Q: What surface does this nanobody cover on its target, an exonuclease domain-containing protein from Betaproteobacteria?

Target: MKPILFYDTETTGLPQWKLPSDDPLQPHITQLAAELVDEDTGDVLDSMDVLIQPDGWTIPDDVAELTGITTERAAEFGVPLAQAMDSFLNLWAQVGLRVGHNEPFDARMVRIELMRVIGEGAADAWKEGAAFCTCSNSTKLVNLPPTERMLAAGKKNAKPPNLAEAFEFFTGRKLEGAHNAMVDVAGCRAVYFGILRHREAA

Starting nanobody: EVQLVESGGGVVQPGRSLRLSCAASGFTVSDAFMHWVRQAPGKGLEWIGNILFGVRKNYNPSLKSLVTISRDDSTNTLYLQMNSLRAEDTAIYYCARQRAGFGEFDYWGKGTLVTVSS

Structure prediction before any mutation:
Amino acid sequence: MKPILFYDTETTGLPQWKLPSDDPLQPHITQLAAELVDEDTGDVLDSMDVLIQPDGWTIPDDVAELTGITTERAAEFGVPLAQAMDSFLNLWAQVGLRVGHNEPFDARMVRIELMRVIGEGAADAWKEGAAFCTCSNSTKLVNLPPTERMLAAGKKNAKPPNLAEAFEFFTGRKLEGAHNAMVDVAGCRAVYFGILRHREAA
Amino acid sequence: EVQLVESGGGVVQPGRSLRLSCAASGFTVSDAFMHWVRQAPGKGLEWIGNILFGVRKNYNPSLKSLVTISRDDSTNTLYLQMNSLRAEDTAIYYCARQRAGFGEFDYWGKGTLVTVSS
């Protein structure tokens, strides 16, 4: 059995990459979803899907419209951040690899929240953990043309695929319900195994 | 240099309790993933439980009612409390550090032998 972790976050906004992880301007995770998966069989061994209870913060209206997660819904149905991180660390402790689509985004968000609930030692350990980004590992395979904005900036490389684009390439189907974290976790899982299968056929 | 040294093993009668210690040096136990694992004679390794970042604990479901993991930050020491000991609990008991975010245990103690015998 070779367990791996697929995970995804919904957030109040984008991480402030130029600011420290403990900066009060950093955003908050609003939904944390993960699957513990046996890489050999593809079986989902365990999972979590939780909303995070707001604690001194709100979810902007535009983010709530996009994700379907309002401040009111997160307050009513969410769990405390410390409880969510406890469950997540329990899954992560069982694996030798974590996987996400555009994984550096989600990794930074988890690091920010670990700084809030535990401290720098835990956050540093998380940063050093083994990770696989399905976005970067599928960019050449999916081979989307550069956008007009990329060309205007002098970039002729393939466009990094979003999850829906990568999912469609490897499965032939449209990803239904994007921006639901659990849907995105399952989509990321499909892309991961699509990448592995493509590499084996080469 | 990372070192883990277990102690507290010995011969104990069935039904009794025993507390094992794991003294750590070269790192802080509360900044790491720490595990207790045992190996009965002629058997494979059996995971007992862990403590993640000094606060979050998980146990092997078959042992959950019989064991408790704790730590003391002032001495940088991990503990395993075992209750209602049975002959099948006879084993070498190890503490180990898991390399966080990887599937491997990167440091092991030498182990301490517990013999449960009338």

A: It covers a largely hydrophobic helical patch and the adjoining loops. The structures and outcomes here are all computed, with nothing measured. Numbering is sequential along each chain and follows no antibody scheme.

Q: Does F102Y, in the binder's CDR3, sacrifice binding strength?

A: No, predicted strength is about the same, so the starting design remains the parent, the best so far. Either ring rests against target Gly129 and Ala130. Tyrosine adds a hydrogen bond to the Glu128 backbone, which may only repay the cost of shedding water.

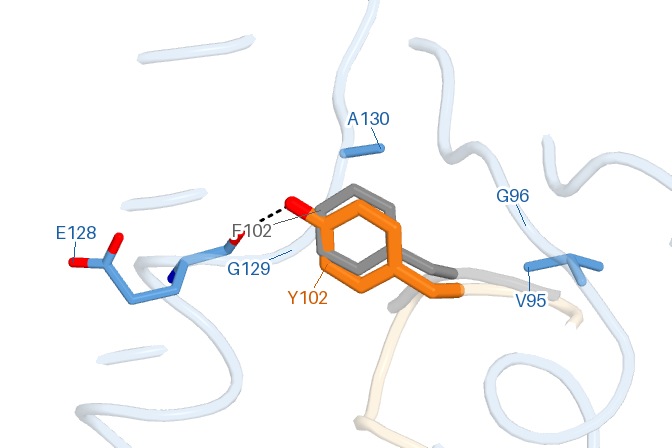
F102Y beside target Glu128, Gly129 and Ala130, with the old side chain gray, the new one orange and target residues blue. Each close-up shows one of several predicted models, with close polar atoms joined by dashes; the text goes by what most predictions agree on, which may be fewer bonds.

Q: Should I prioritize F33V+R56N when choosing binders to make?

A: No, predicted binding falls sharply. In the parent, CDR1's Phe33 lies against target Trp92 and Ala93, and CDR2's Arg56 forms a salt bridge with target Asp86. The variant has no reliable placement, so lost aromatic surface and lost charge are both only possible causes.

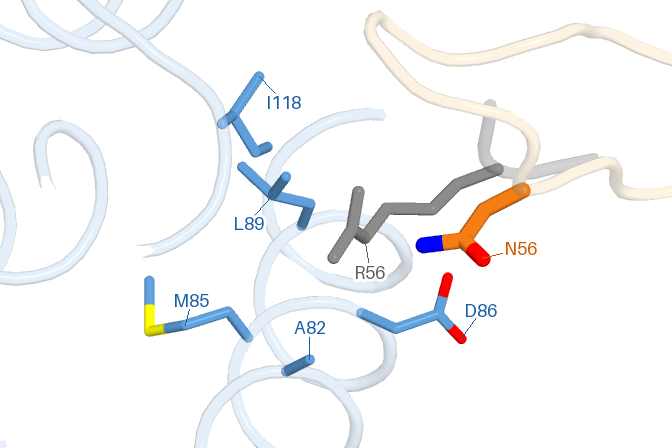
R56N overlaid on the parent's pose, near target Asp86 and Leu89.

Q: Would R56E+G101S make the binder better?

A: Probably not; it is predicted to be far worse, with no dependable pose. Glutamate could repel target Asp86, while serine could crowd the spot where CDR3's Gly101 grazes target Trp92 and the nearby loops.

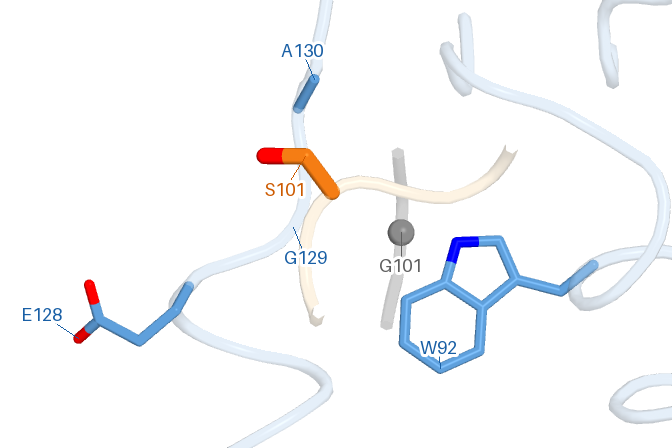
G101S overlaid on the parent's pose, near target Trp92 and Gly129.

Q: How does R56Y+Q98K rate as a modification?

A: Very harmful, the prediction suggests. The pair removes the Asp86 salt bridge and replaces CDR3's Gln98, which hydrogen-bonds to the backbone of target Ala93. The new contacts are uncertain, and neither mutation can be blamed alone.

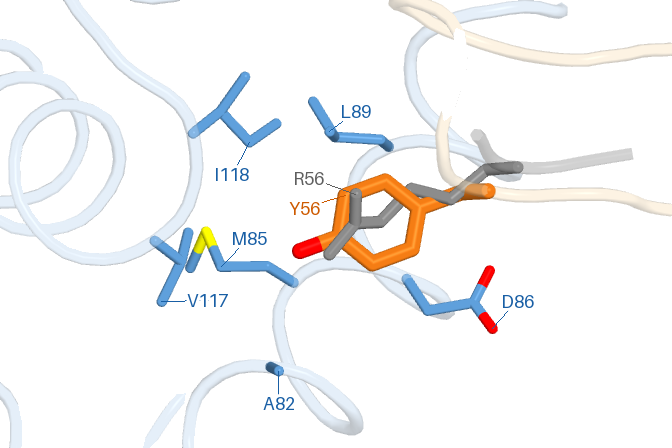
R56Y near target Met85, Asp86 and Leu89.

Q: Is G103Y deleterious to binding?

A: No, it is predicted to be advantageous, and the variant becomes the parent. CDR3's Gly103 only brushes target Val95 and Gly96. Tyrosine packs against both and Lys2, and hydrogen-bonds to the backbones of Lys2 and Pro3, apparently filling unused space.

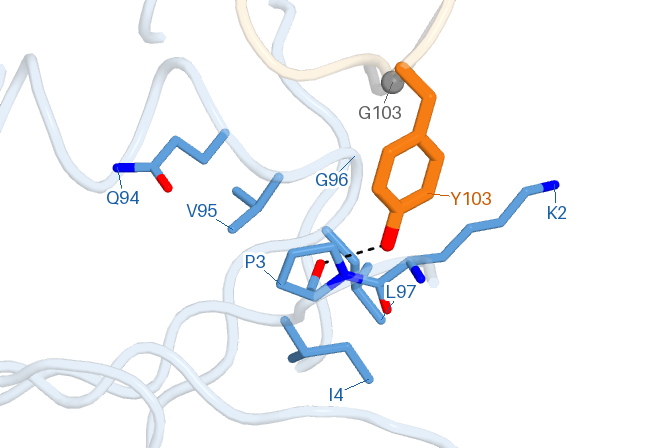
G103Y near target Lys2, Pro3, Val95 and Gly96.

Q: Does Y103W sacrifice binding strength?

A: Yes, modelled strength drops, so Tyr103 stays. Tryptophan covers the same target patch plus Pro3 and Gln94, but loses the backbone hydrogen bonds. Tyrosine's hydroxyl seems worth more than a larger ring.

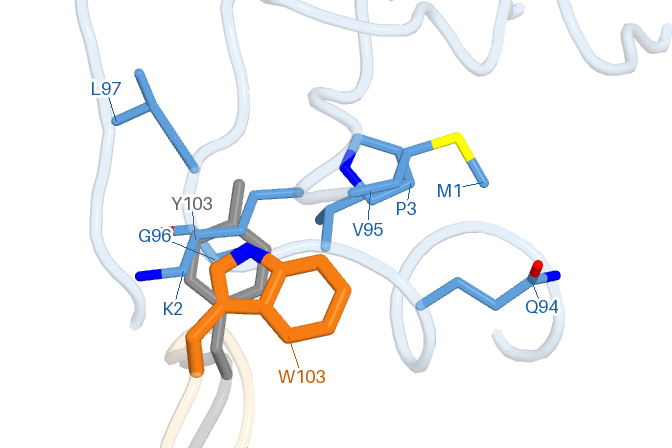
Y103W near target Lys2, Pro3 and Gln94.

Q: Should I prioritize A100P+F102Y?

A: Yes, predicted binding rises, and both mutations carry forward. CDR3's Ala100 touches target Trp92; proline also reaches Ala125 and may stiffen the loop. Tyr102 again bonds to the backbone of target Glu128. Since F102Y alone is neutral in the starting design, the gain probably comes from proline or the combination.

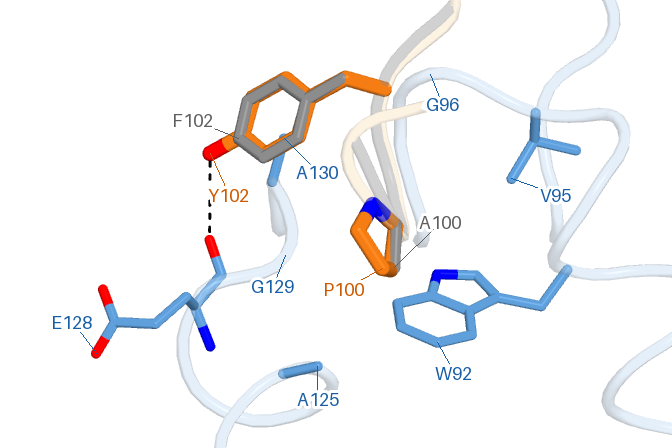
A100P+F102Y near target Trp92, Ala125 and Glu128.

Q: Would P100G+Y103G make the binder better?

A: Probably not; the prediction is far worse and offers no trustworthy pose. Glycines remove the proline resting on target Trp92 and Ala125 and the tyrosine anchored by target Lys2 and Pro3. They may also loosen CDR3.

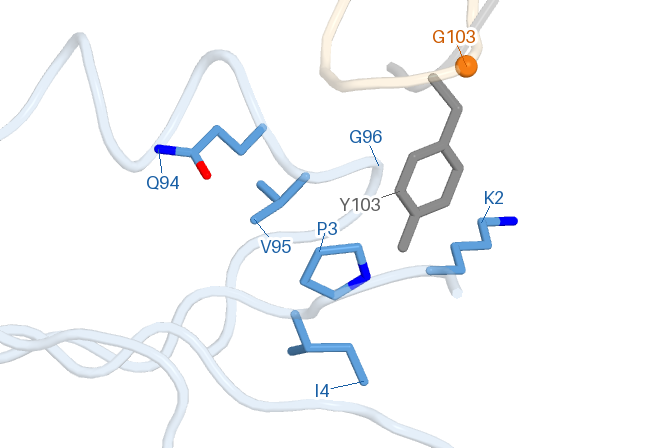
Y103G near target Lys2, Pro3 and Val95.

Q: How would you rate V29L+R56Y?

A: Beneficial, most likely, going by the prediction, and this becomes the parent. CDR1 position 29 makes no consistent target contact with either side chain. Tyr56 gives up arginine's salt bridge but lies across target Ala82, Met85, Asp86, Leu89 and Ile118, hydrogen-bonding to the Ala82 backbone. Binder Asn58 also gains packing against target Asn90.

A ring plausibly suits this mostly nonpolar patch, though Leu29 could help indirectly. The earlier R56Y+Q98K result may therefore reflect the lysine or the different parent.

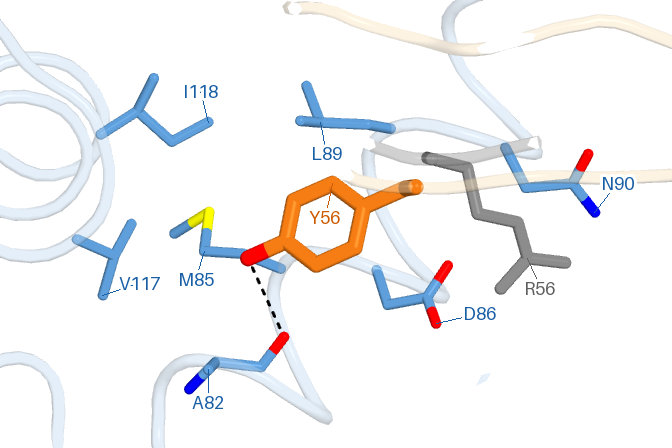
R56Y near target Ala82, Met85, Asp86, Leu89 and Ile118.

Q: Is F33H+G101E deleterious?

A: Yes, severely so in the prediction, which cannot place the binder with confidence. Histidine brings a more polar ring to target Trp92 and Ala93, and glutamate adds bulk and charge where the binder's glycine may have little room. Either could be responsible.

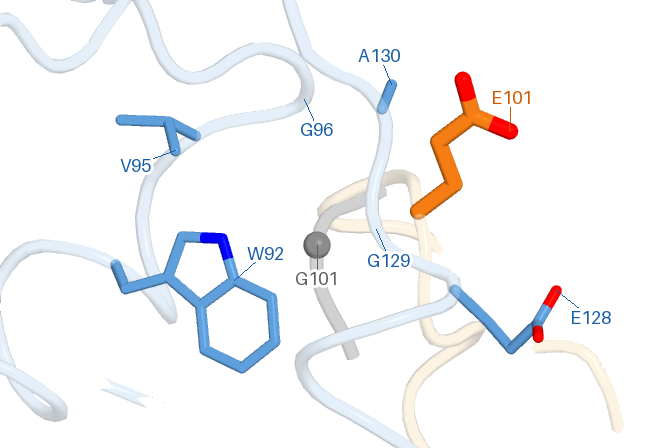
G101E overlaid on the parent's pose, near target Trp92 and Glu128.

Q: Does L52V+Y102M sacrifice binding strength?

A: Yes, much of the predicted strength is lost. CDR2's Leu52 touches target Leu89 and Ala93, whereas the shorter valine reaches only Leu89. Met102 loses tyrosine's packing and its backbone bonds to target Glu128 and Ala130, merely skimming Val95 and Gly96. Binder Tyr56 also loses its Ala82 bond and Met85 contact, suggesting that the disturbance spreads.

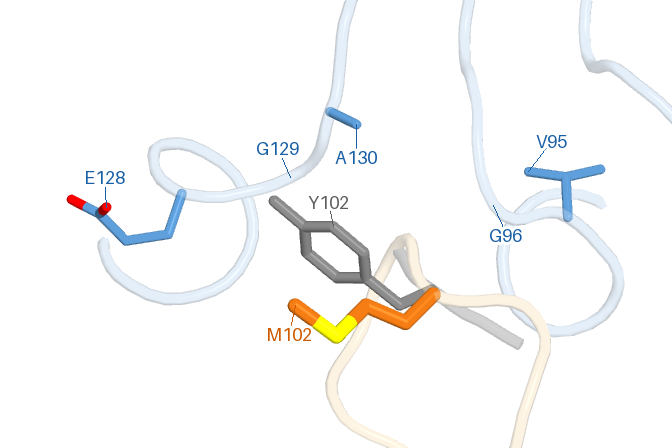
Y102M near target Glu128, Gly129 and Ala130.

Q: Should N50D+F53Y be a priority?

A: No, computed binding falls steeply. In CDR2, Asn50 grazes target Ala93, while aspartate has no stable contact. Phe53 nestles among target Leu89, Trp92, Ile118, Ala122 and Ala125; tyrosine gains a bond to the Ala122 backbone but loses Trp92. A hydroxyl may fit this hydrophobic pocket poorly, or the new charge may be costly.

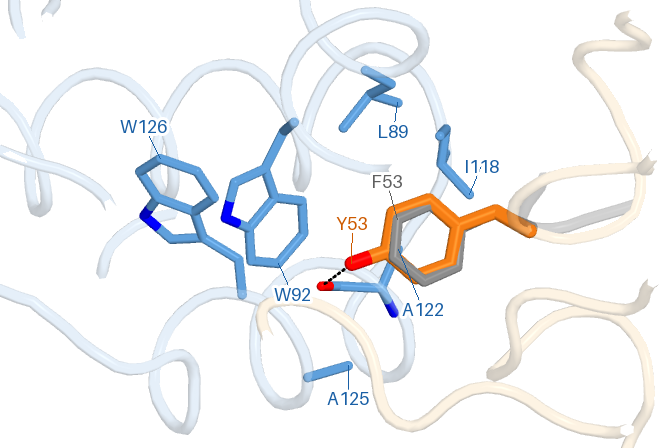
F53Y near target Leu89, Trp92 and Ala122.

Q: Would P100L make the binder better?

A: Probably not; it looks far worse in the model. Leucine still meets target Trp92 and Ala125, and binder Phe33 and Gln98 gain packing. However, Phe53 loses target Trp92, and Tyr102 loses its bond to target Glu128 and its contact with Gly129. The extra bulk seems to displace its neighbours.

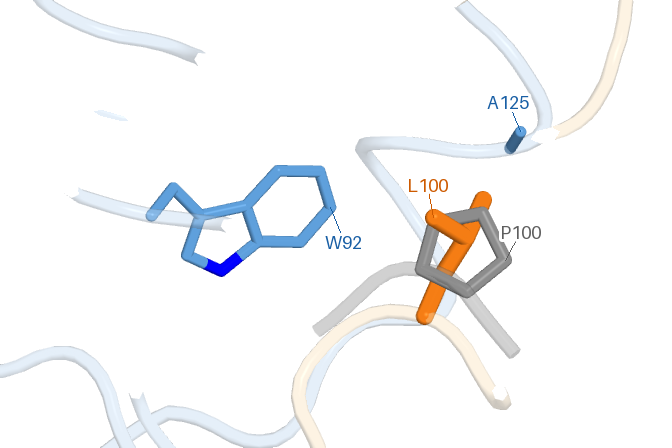
P100L near target Trp92 and Ala125.

Q: How does F53M+Y102I rate?

A: Most likely very harmful, as predicted binding drops far and no credible pose emerges. Methionine may fill Phe53's pocket less well, and isoleucine cannot supply the hydrogen bonds of Tyr102's hydroxyl. The trial does not separate these effects.

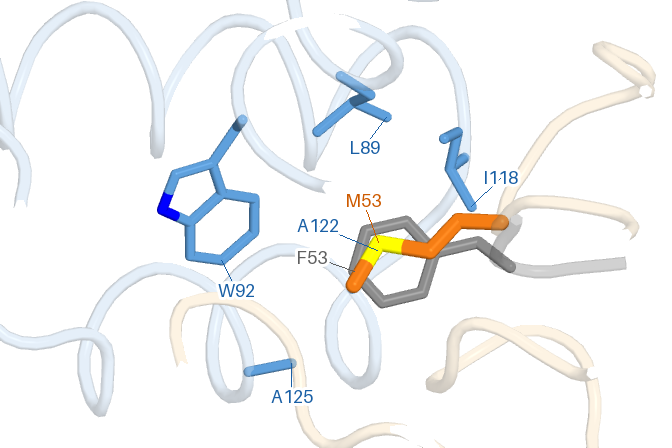
F53M near target Leu89, Trp92 and Ile118.

Q: Is D31N deleterious?

A: No, it is predicted to be neutral, and the parent keeps Asp31. This CDR1 residue lightly touches target Gly121 and Ala125. Asparagine sits more firmly against Gly121, a contact that seems to matter little.

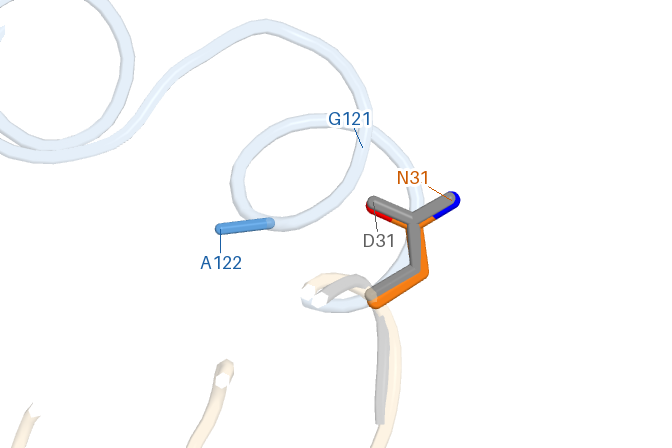
D31N near target Gly121 and Ala122.

Q: Does Y103S sacrifice binding strength?

A: Yes, expected strength falls. Serine scarcely reaches target Lys2, Val95 and Gly96, and tyrosine's bonds to the Lys2, Pro3 and Gly96 backbones disappear. The hydroxyl apparently needs the ring to carry it far enough.

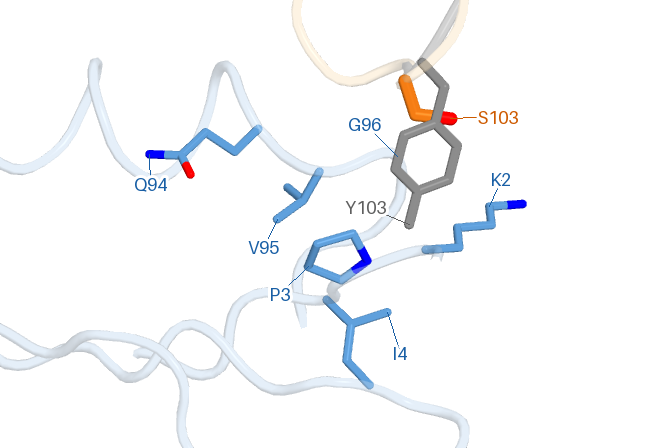
Y103S near target Lys2, Pro3 and Gly96.

Q: Which design comes out best overall?

A: The one carrying V29L+R56Y+A100P+F102Y+G103Y. It has a confidently modelled interface and is predicted to bind far better than the start.

Its sequence: EVQLVESGGGVVQPGRSLRLSCAASGFTLSDAFMHWVRQAPGKGLEWIGNILFGVYKNYNPSLKSLVTISRDDSTNTLYLQMNSLRAEDTAIYYCARQRPGYYEFDYWGKGTLVTVSS

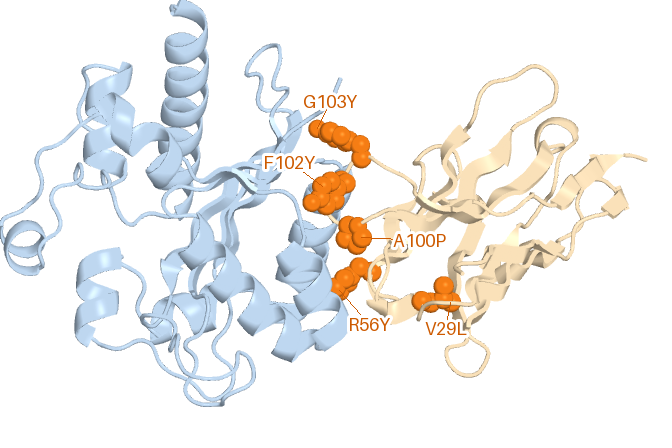
The final complex, with the target pale blue, the binder pale orange and side chains that differ from the start as orange spheres.

Q: What does this target want from a binder?

A: The predictions favor a snug hydrophobic core: binder Phe33, Leu52, Phe53 and a compact Pro100 over target Leu89, Trp92, Ala93 and Ala125. Around it, they favor tyrosines that both pack and reach the target backbone, most clearly at binder position 103, with less direct support at 56 and 102. Binder Asn58 and Gln98 add hydrogen bonds to target Asn90 and Ala93.

They disfavor leucine at 100 and either tryptophan or serine at 103. Shrinking the core side chains, making them more polar, or replacing Asn50, Gln98 or Gly101 also looks risky, though that evidence comes only from paired mutations.